# A nanobody against a RimJ/RimL family N-acetyltransferase

A surface that mixes nonpolar and charged side chains poses a double problem: a binder must cover the former without stripping water from the latter and leaving them unpaired. Here that surface belonged to a RimJ/RimL family N-acetyltransferase from Burkholderiales.

Target sequence: MQADLHTPRLRLRPPRTSDAAAAYDGWARDTHVLRYLGLRPHADAHQTRVQLGWEESRWHKRSAWTWLLLTDEPASPARSIGLVSLTPQRLDGPAHHLRLGYLLARDRWGQGLMSEALAAVLEQAWRLHPGLWRIDAVCDVDNLASARLLERQGFEREGLMRRHSLHPNISDQPRDVWLYAAVRPTPG

Starting nanobody: QLQLVESGGGLVQPGGSLRLSCEASGFTRDLGMIAWYRQAPGKQRELVAFIFGKTDTYYADSVKGRFTISRDNAKNTVYLQMNSLRPEDTAIYYCAKPRQNDFFFYFSYWGKGTPVTVSS

The predicted pose of the binder on its target:
């Protein structure tokens, strides 16, 4: 996986524990950002620091790849606005199948920023990992924005997984999710 | 298959101590992240503490300074040392582990829980 990525409006890089304050203030405490995720809001920036440290260590271990999304605007300081992750679905060995996860700060929704980030992440994943055949994602059936985003990125809906995911910011009962996948095209 | 088994719960007086253990069996690599949660009657589960690596720990404010999480990789076991216990610490305590490579702390592995009661 390529660690540093640049898009017209964004820089993507591995998280560092020094990002914790900005991530906590920007999204890790925000219940609206976390509404359809299996994560309760972080109580403080120290909790965010431990999470980011774990994600940083997974780059070193090559066990998962999480990019922090930073604004990259010439006249403004960089701001942490979200994450994109690719996680192997096998416990051991090289992965042919990765799970996509992402989140974006609420004040940055509706601007095409996650589409821009995903396009960069997916492009390098396909290009640099010829053994990668499948990237999938799950999204809550009520998360229409995520479903449209995945479809714009070329993911196809493969099915409904009933009572599959815990989304504690909505309910204490398991939630139905859509399974979306992008599969490497076989040469013709 | 991975299983998580808690032990060490019981009845204790206020101000007392307990040491909980979470033993992981069927695990083929390092433990990664292990968390302790608790659930009091009528309440939602709440995060108590978690550990990854040797020194990377987190504690909820309600337990900070009283509880210590630690690990023994040779035994595939994570401990929660609970000191200065209070009646509000009364709960069923669960250990939990994310699926390897889950980002969002989708804790897919849970123990059955060990009850802790703090009362006179």
């Amino acid at each position: 996986m390529q660690a540093d990525l640049h898009t017209p409006r964004l820089r993507l890089r591995p998280p560092r524990t020094s990002d914790a304050a900005a991530a906590y203030d920007g999204w890790a405490r925000d219940t609206h950002v976390l509404r359809y995720l299996g994560l309760r809001p972080h109580a403080d920036a120290h909790q965010t620091r431990v999470q980011l440290g774990w994600e940083e260590s997974r780059w070193h271990k090559r066990s998962a790849w999480t990019w922090l999304l930073l604004t990259d605007e010439p006249a403004s300081p960089a701001r942490s606005i979200g994450l994109v992750s690719l996680t192997p679905q096998r416990l051991d060995g090289p992965a042919h199948h990765l799970r996509l996860g992402y989140l974006l700060a609420r004040d940055r929704w509706g601007q095409g920023l996650m589409s821009e980030a995903l396009a960069a992440v997916l492009e390098q994943a396909w290009r640099l990992h010829p053994g990668l055949w499948r990237i999938d994602a799950v999204c809550d059936v009520d998360n229409l924005a995520s479903a449209r985003l995945l479809e714009r990125q070329g993911f196809e809906r493969e099915g409904l997984m009933r009572r599959h995911s815990l989304h504690p910011n909505i309910s204490d009962q398991p939630r139905d999710v859509w399974l979306y996948a992008a599969v490497r095209p076989t040469p013709g | 298959q991975l299983q998580l088994v808690e032990s060490g719960g019981g009845l204790v007086q206020p101000g007392g101590s307990l040491r909980l253990s979470c033993e992981a069996s069927g695990f083929t690599r390092d433990l990664g992240m292990i968390a302790w949660y608790r659930q009091a009657p009528g309440k939602q589960r709440e995060l108590v503490a978690f550990i990854f690596g040797k020194t990377d720990t987190y504690y909820a404010d309600s337990v900070k300074g009283r509880f210590t999480i630690s690990r023994d990789n040779a035994k595939n076991t994570v401990y929660l040392q609970m000191n200065s216990l209070r009646p509000e610490d009364t709960a069923i305590y669960y250990c939990a582990k994310p699926r390897q490579n889950d980002f969002f702390f989708y804790f897919s592995y849970w123990g059955k829980g060990t009850p802790v009661t703090v009362s006179s």

Every structure was predicted, and every effect came from comparing computed interfaces rather than from measurement. Residues are numbered sequentially along each chain, not by an antibody scheme.

## The three binding loops

The starting nanobody, the first lead, had no reliable placement on the target, so its contacts were unknown. The first mutant changed CDR2 Phe52 to Leu and Tyr58 to Ile. The model left binding about where it was, with the placement still uncertain.

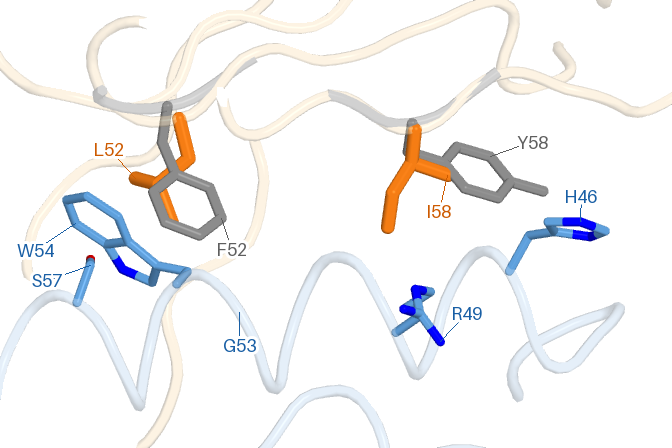
Binder Phe52 to Leu and Tyr58 to Ile near target Trp54 and Ser57, with the old binder laid onto the new pose (old side chains gray, new orange, target blue). Throughout, dashed lines are the polar contacts of just the one model drawn; the text counts only contacts that most of the models share.

The next mutant of the starting sequence changed Arg29 to Leu in CDR1 and Phe104 to Leu in CDR3. Predicted binding held steady, again without a dependable pose.

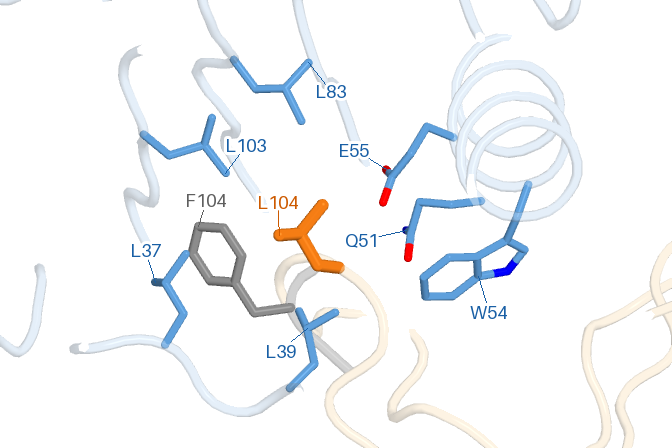
Binder Phe104 to Leu near target Leu37, Leu39 and Leu103.

Phe104 to Leu was then paired with Gln100 to Tyr, also in CDR3. This mutant kept about the same predicted affinity and offered no trustworthy contacts to interpret.

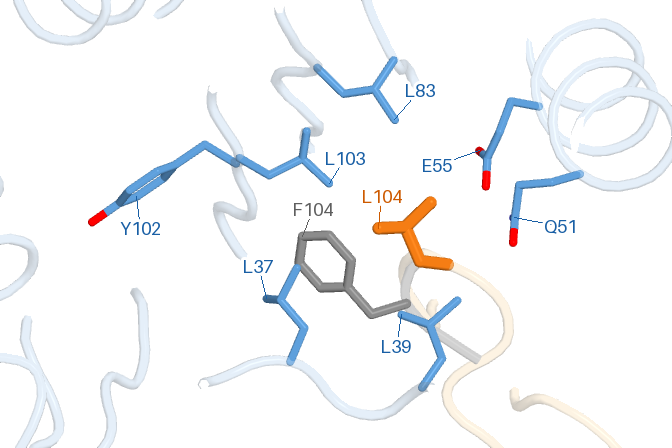
Binder Phe104 to Leu near target Leu37, Leu39 and Tyr102.

Arg29 to Val alone removed a positive charge from CDR1. The predicted effect was neutral and the pose unresolved, so the starting sequence remained the current lead.

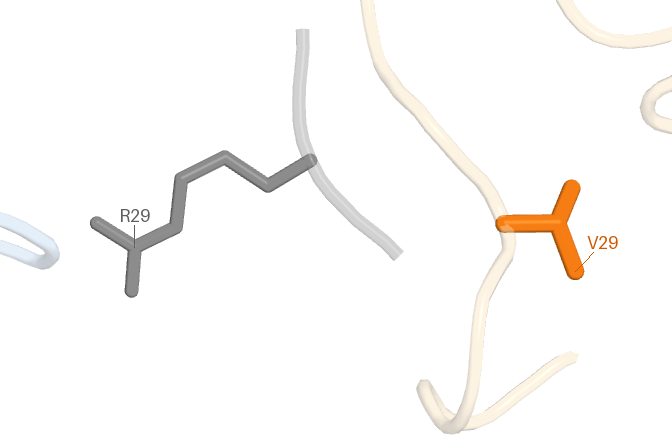
Binder Arg29 to Val, the old binder laid onto the new pose, with no target residue close enough to draw.

Met33 to Asp put a short acid in place of a flexible nonpolar side chain in CDR1. The model indicated a stronger interface, and this mutant became the current lead. In a now credible pose, Asp33 hydrogen-bonded to target Trp54 and formed a salt bridge with target Lys61. A carboxylate able to serve both an indole NH and an ammonium group probably helped locate the nanobody on this helix.

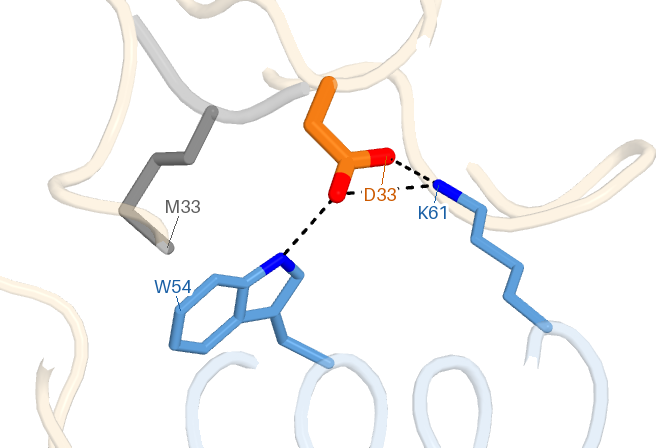
Binder Met33 to Asp with target Trp54 and Lys61.

## The loops along the target helix

In CDR3, Gln100 was changed to Glu and Phe105 to Leu. Gln100 had touched target Leu91 and hydrogen-bonded through its backbone to target Arg58, while Phe105 had rested on target Val50, Gln51 and Trp54. Predicted binding improved greatly, and both changes entered the current lead.

Glu100 kept the backbone bond, binder Arg29 took over the contact with Leu91, and Leu105 met the same residues as the ring had. Leucine may have fitted the helix better, or the acid may have suited its basic surroundings, but neither change was tested alone.

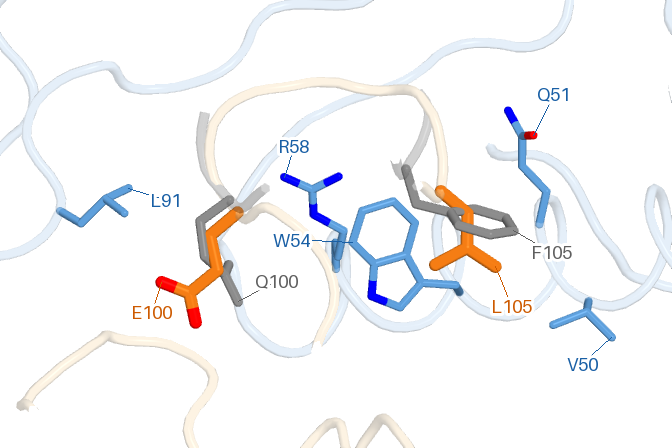
Binder Phe105 to Leu and Gln100 to Glu with target Val50, Gln51, Trp54, Arg58 and Leu91.

Asp30 to Trp and Asp102 to Thr removed two binder acids, the first paired with target Lys61 and the second bonded through its backbone to target Arg58. The mutant kept its predicted affinity and was not adopted. Trp30 found no lasting partner, Thr102 preserved the backbone bond, and binder Glu100 gained a salt bridge with Arg58. The Asp30 ion pair thus seemed dispensable or replaceable.

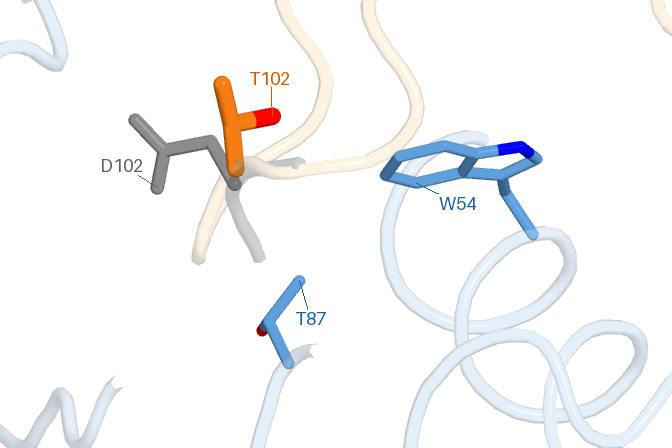
Binder Asp102 to Thr with target Trp54 and Thr87.

Arg29 to Val returned, together with Asn101 to Val. Arg29 had hydrogen-bonded to the backbone of target Arg90 and Leu91 and leaned on the latter, while the backbone of Asn101 had bonded to target Gln89. The predicted effect was unfavorable. Neither valine held a steady contact, and the Asp30 salt bridge disappeared. Releasing this target loop was a plausible cause, though the cost could not be assigned to either change.

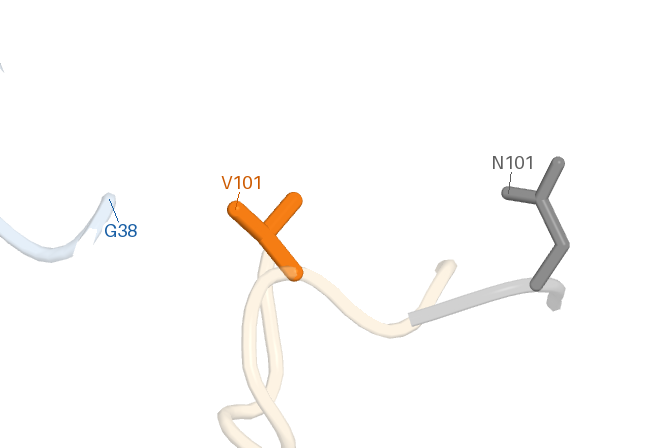
Binder Asn101 to Val near target Gly38, the old binder laid onto the new pose.

Gly53 to Leu added bulk in CDR2, where the glycine had only grazed target Ser57 and Lys61. The modelled interface weakened. Leu53 reached target Ser57, His60 and Lys61, and binder Tyr58 met target His46, but Arg29 lost its packing and Asp30 its salt bridge. The larger side chain may have nudged the nanobody into a poorer fit.

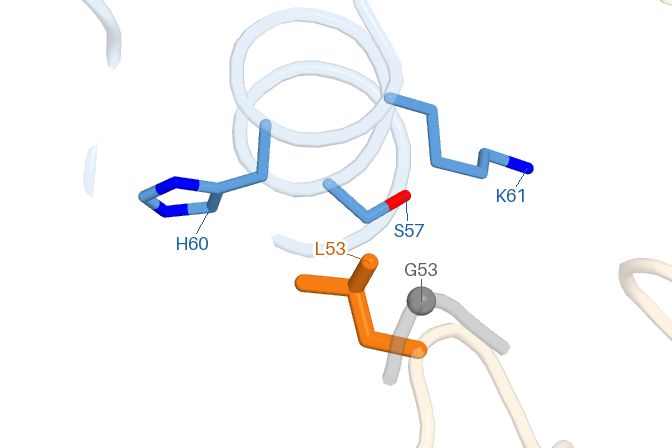
Binder Gly53 to Leu with target Ser57, His60 and Lys61.

Glu100 back to Gln and Asn101 to Ser altered two binder residues whose backbones had bonded to target Arg58 and Gln89, respectively. Predicted binding held steady, and the current lead stood. Gln100 kept its bond, added one to target Ser63, and touched target Ser63 and Leu91. Ser101 merely rested against Gln89, and the Asp30 salt bridge was lost. A charge at binder position 100 therefore appeared inessential.

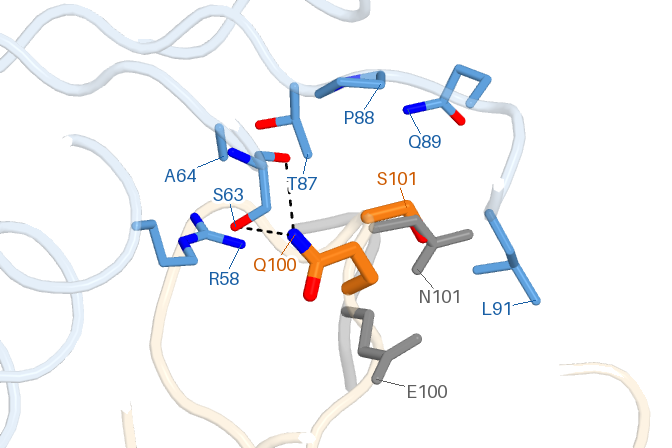
Binder Glu100 to Gln and Asn101 to Ser with target Arg58, Ser63, Gln89 and Leu91.

Asp102 to Gln changed another binder residue whose backbone bonded to target Arg58. The mutant retained its predicted affinity and was not carried forward. The bond persisted, as expected of an interaction that does not use the side chain.

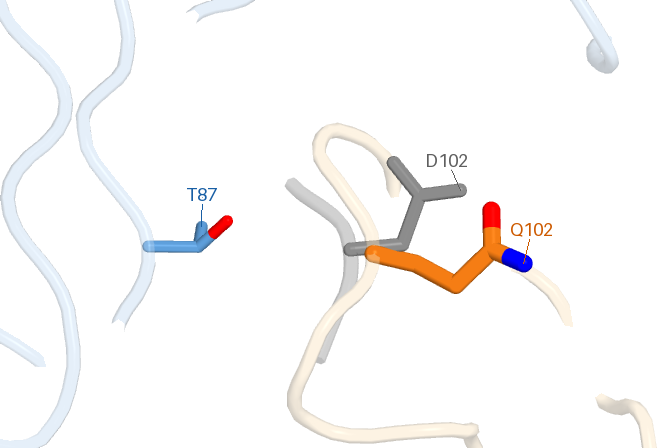
Binder Asp102 to Gln with target Thr87.

## Around target Trp54

Asp33 to Tyr was combined with Phe50 to Tyr. Asp33 had linked target Trp54 and Lys61, while Phe50 of CDR2 had lain against target Val50 and Trp54. The prediction was strongly unfavorable, and the nanobody could no longer be placed reliably. Loss of the carboxylate would fit the earlier gain from Asp33, but the added hydroxyl at position 50 could also have contributed.

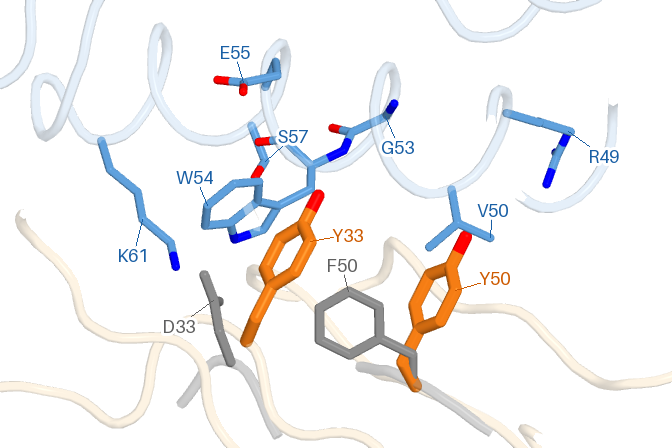
Binder Asp33 to Tyr and Phe50 to Tyr, laid onto the earlier pose, with target Val50, Trp54 and Lys61.

Pro98 to Gly removed a CDR3 ring that had sat against target Trp54. The model showed a much weaker interface. Gly98 made no stable contact, binder Leu105 stopped packing against target Val50 and Gln51, and the Asp30 salt bridge broke. Proline probably supplied both a nonpolar surface for the indole and a restraint on the loop's shape.

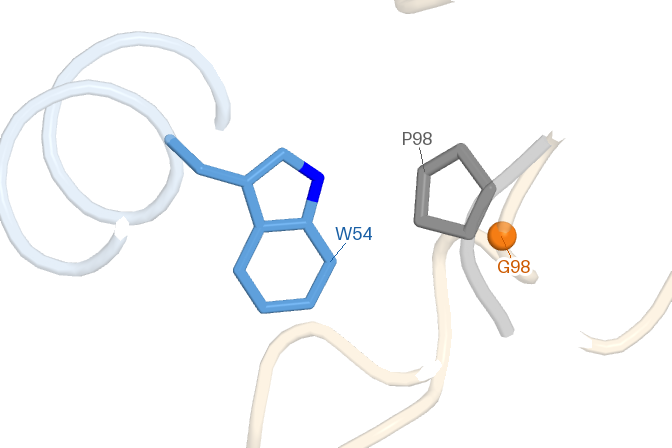
Binder Pro98 to Gly with target Trp54.

Pro98 to Gly was next joined by Arg29 to Val, altering the residues that had touched target Trp54 and the target loop at Arg90 and Leu91. Predicted binding weakened sharply. Neither replacement engaged the target, and Leu105 lost the same packing. The glycine alone had already sufficed for a large loss.

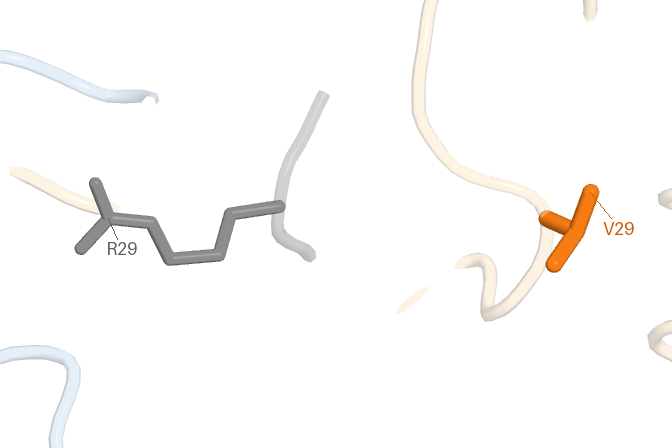
Binder Arg29 to Val, the old binder laid onto the new pose, with no target residue in drawing range.

Pro98 to Leu and Glu100 to Ile placed aliphatic side chains where the binder had touched target Trp54 and bonded to target Arg58. This mutant lost much of its predicted affinity and had no dependable pose to explain why. The result was consistent with a need for proline's geometry, although Ile100 may have shared the blame.

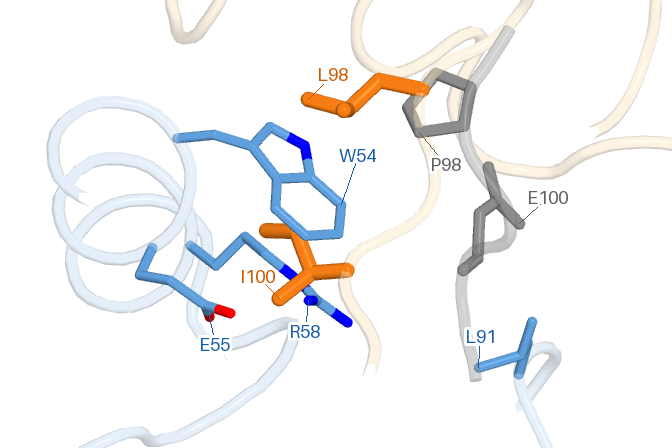
Binder Glu100 to Ile and Pro98 to Leu, laid onto the earlier pose, with target Trp54, Glu55, Arg58 and Leu91.

## The helix flank and the neighboring leucines

Phe52 to Leu was now made alone, replacing a CDR2 ring that had covered target Gly53, Trp54 and Ser57. The predicted effect was negative. Leu52 touched the same residues, but binder Tyr58 moved from target Val50 to target Gly53, and the Arg29 packing and Asp30 salt bridge vanished. These contacts did not clearly explain the loss.

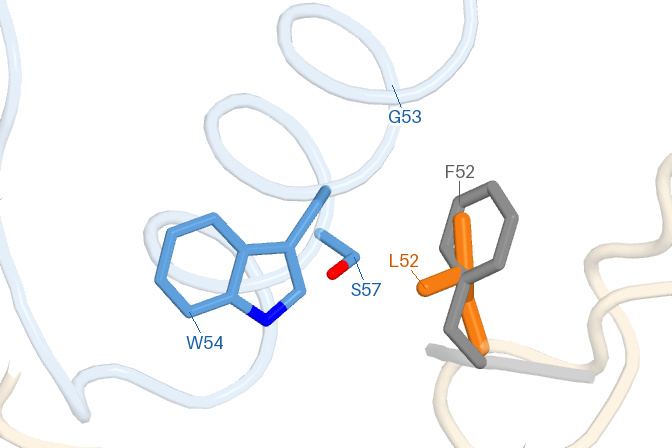
Binder Phe52 to Leu with target Gly53, Trp54 and Ser57.

Phe52 to Thr replaced the same ring, together with Phe104 to Leu, where the binder had touched target Leu37 and Leu39. The model indicated a stronger interface, and the mutant became the current lead. Thr52 touched only target Ser57, while Leu104 lay against target Leu39 and Leu103. Binder Asp33, Leu47 and Tyr58 gained packing against target Trp54, His46 and Gly53, respectively, although the Arg29 packing and Asp30 salt bridge were again lost. The smaller pair may have let the nanobody settle more favorably, but neither change could be credited alone.

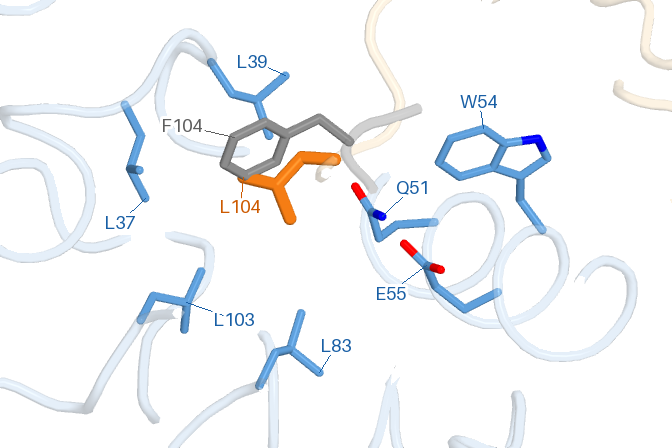
Binder Phe104 to Leu with target Leu37, Leu39, Leu83 and Leu103.

## The assembled interface

That mutant was the best overall, with a confidently modelled interface and far better predicted binding than the start. It carried Met33 to Asp, Phe52 to Thr, Gln100 to Glu, Phe104 to Leu and Phe105 to Leu.

Final nanobody: QLQLVESGGGLVQPGGSLRLSCEASGFTRDLGDIAWYRQAPGKQRELVAFITGKTDTYYADSVKGRFTISRDNAKNTVYLQMNSLRPEDTAIYYCAKPRENDFLLYFSYWGKGTPVTVSS

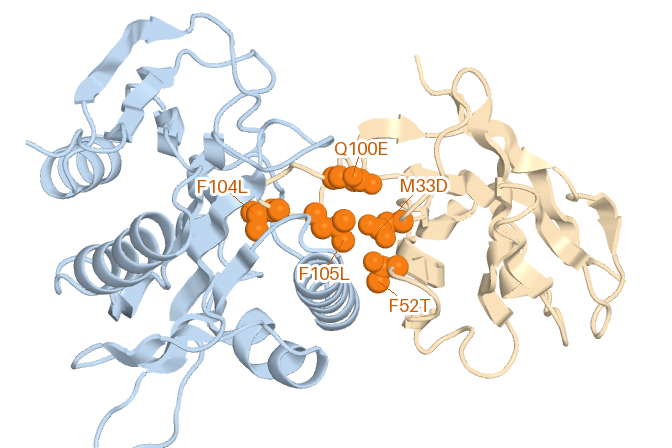
The final complex, with the target pale blue, the binder pale orange and side chains that differ from the start as orange spheres.

The predictions favored a binder built around target Trp54, with a short acid at position 33 linking it to target Lys61, and nonpolar Phe50, Pro98 and Leu105 surrounding it. Nearby, binder Phe103 covered target Leu37, Ser85 and the strand from Gly101 to Leu103, while binder Leu47 and Tyr58 flanked target Val50, though none of these three was varied in a reliable pose. Leucine at 104 was favored together with threonine at 52. Binder positions 100 and 102 held target Arg58 through their backbones and tolerated other polar side chains.

The predictions disfavored replacing binder Pro98, putting leucine at 53, or introducing leucine alone at 52. They also went against paired tyrosines at 33 and 50 and paired valines at 29 and 101.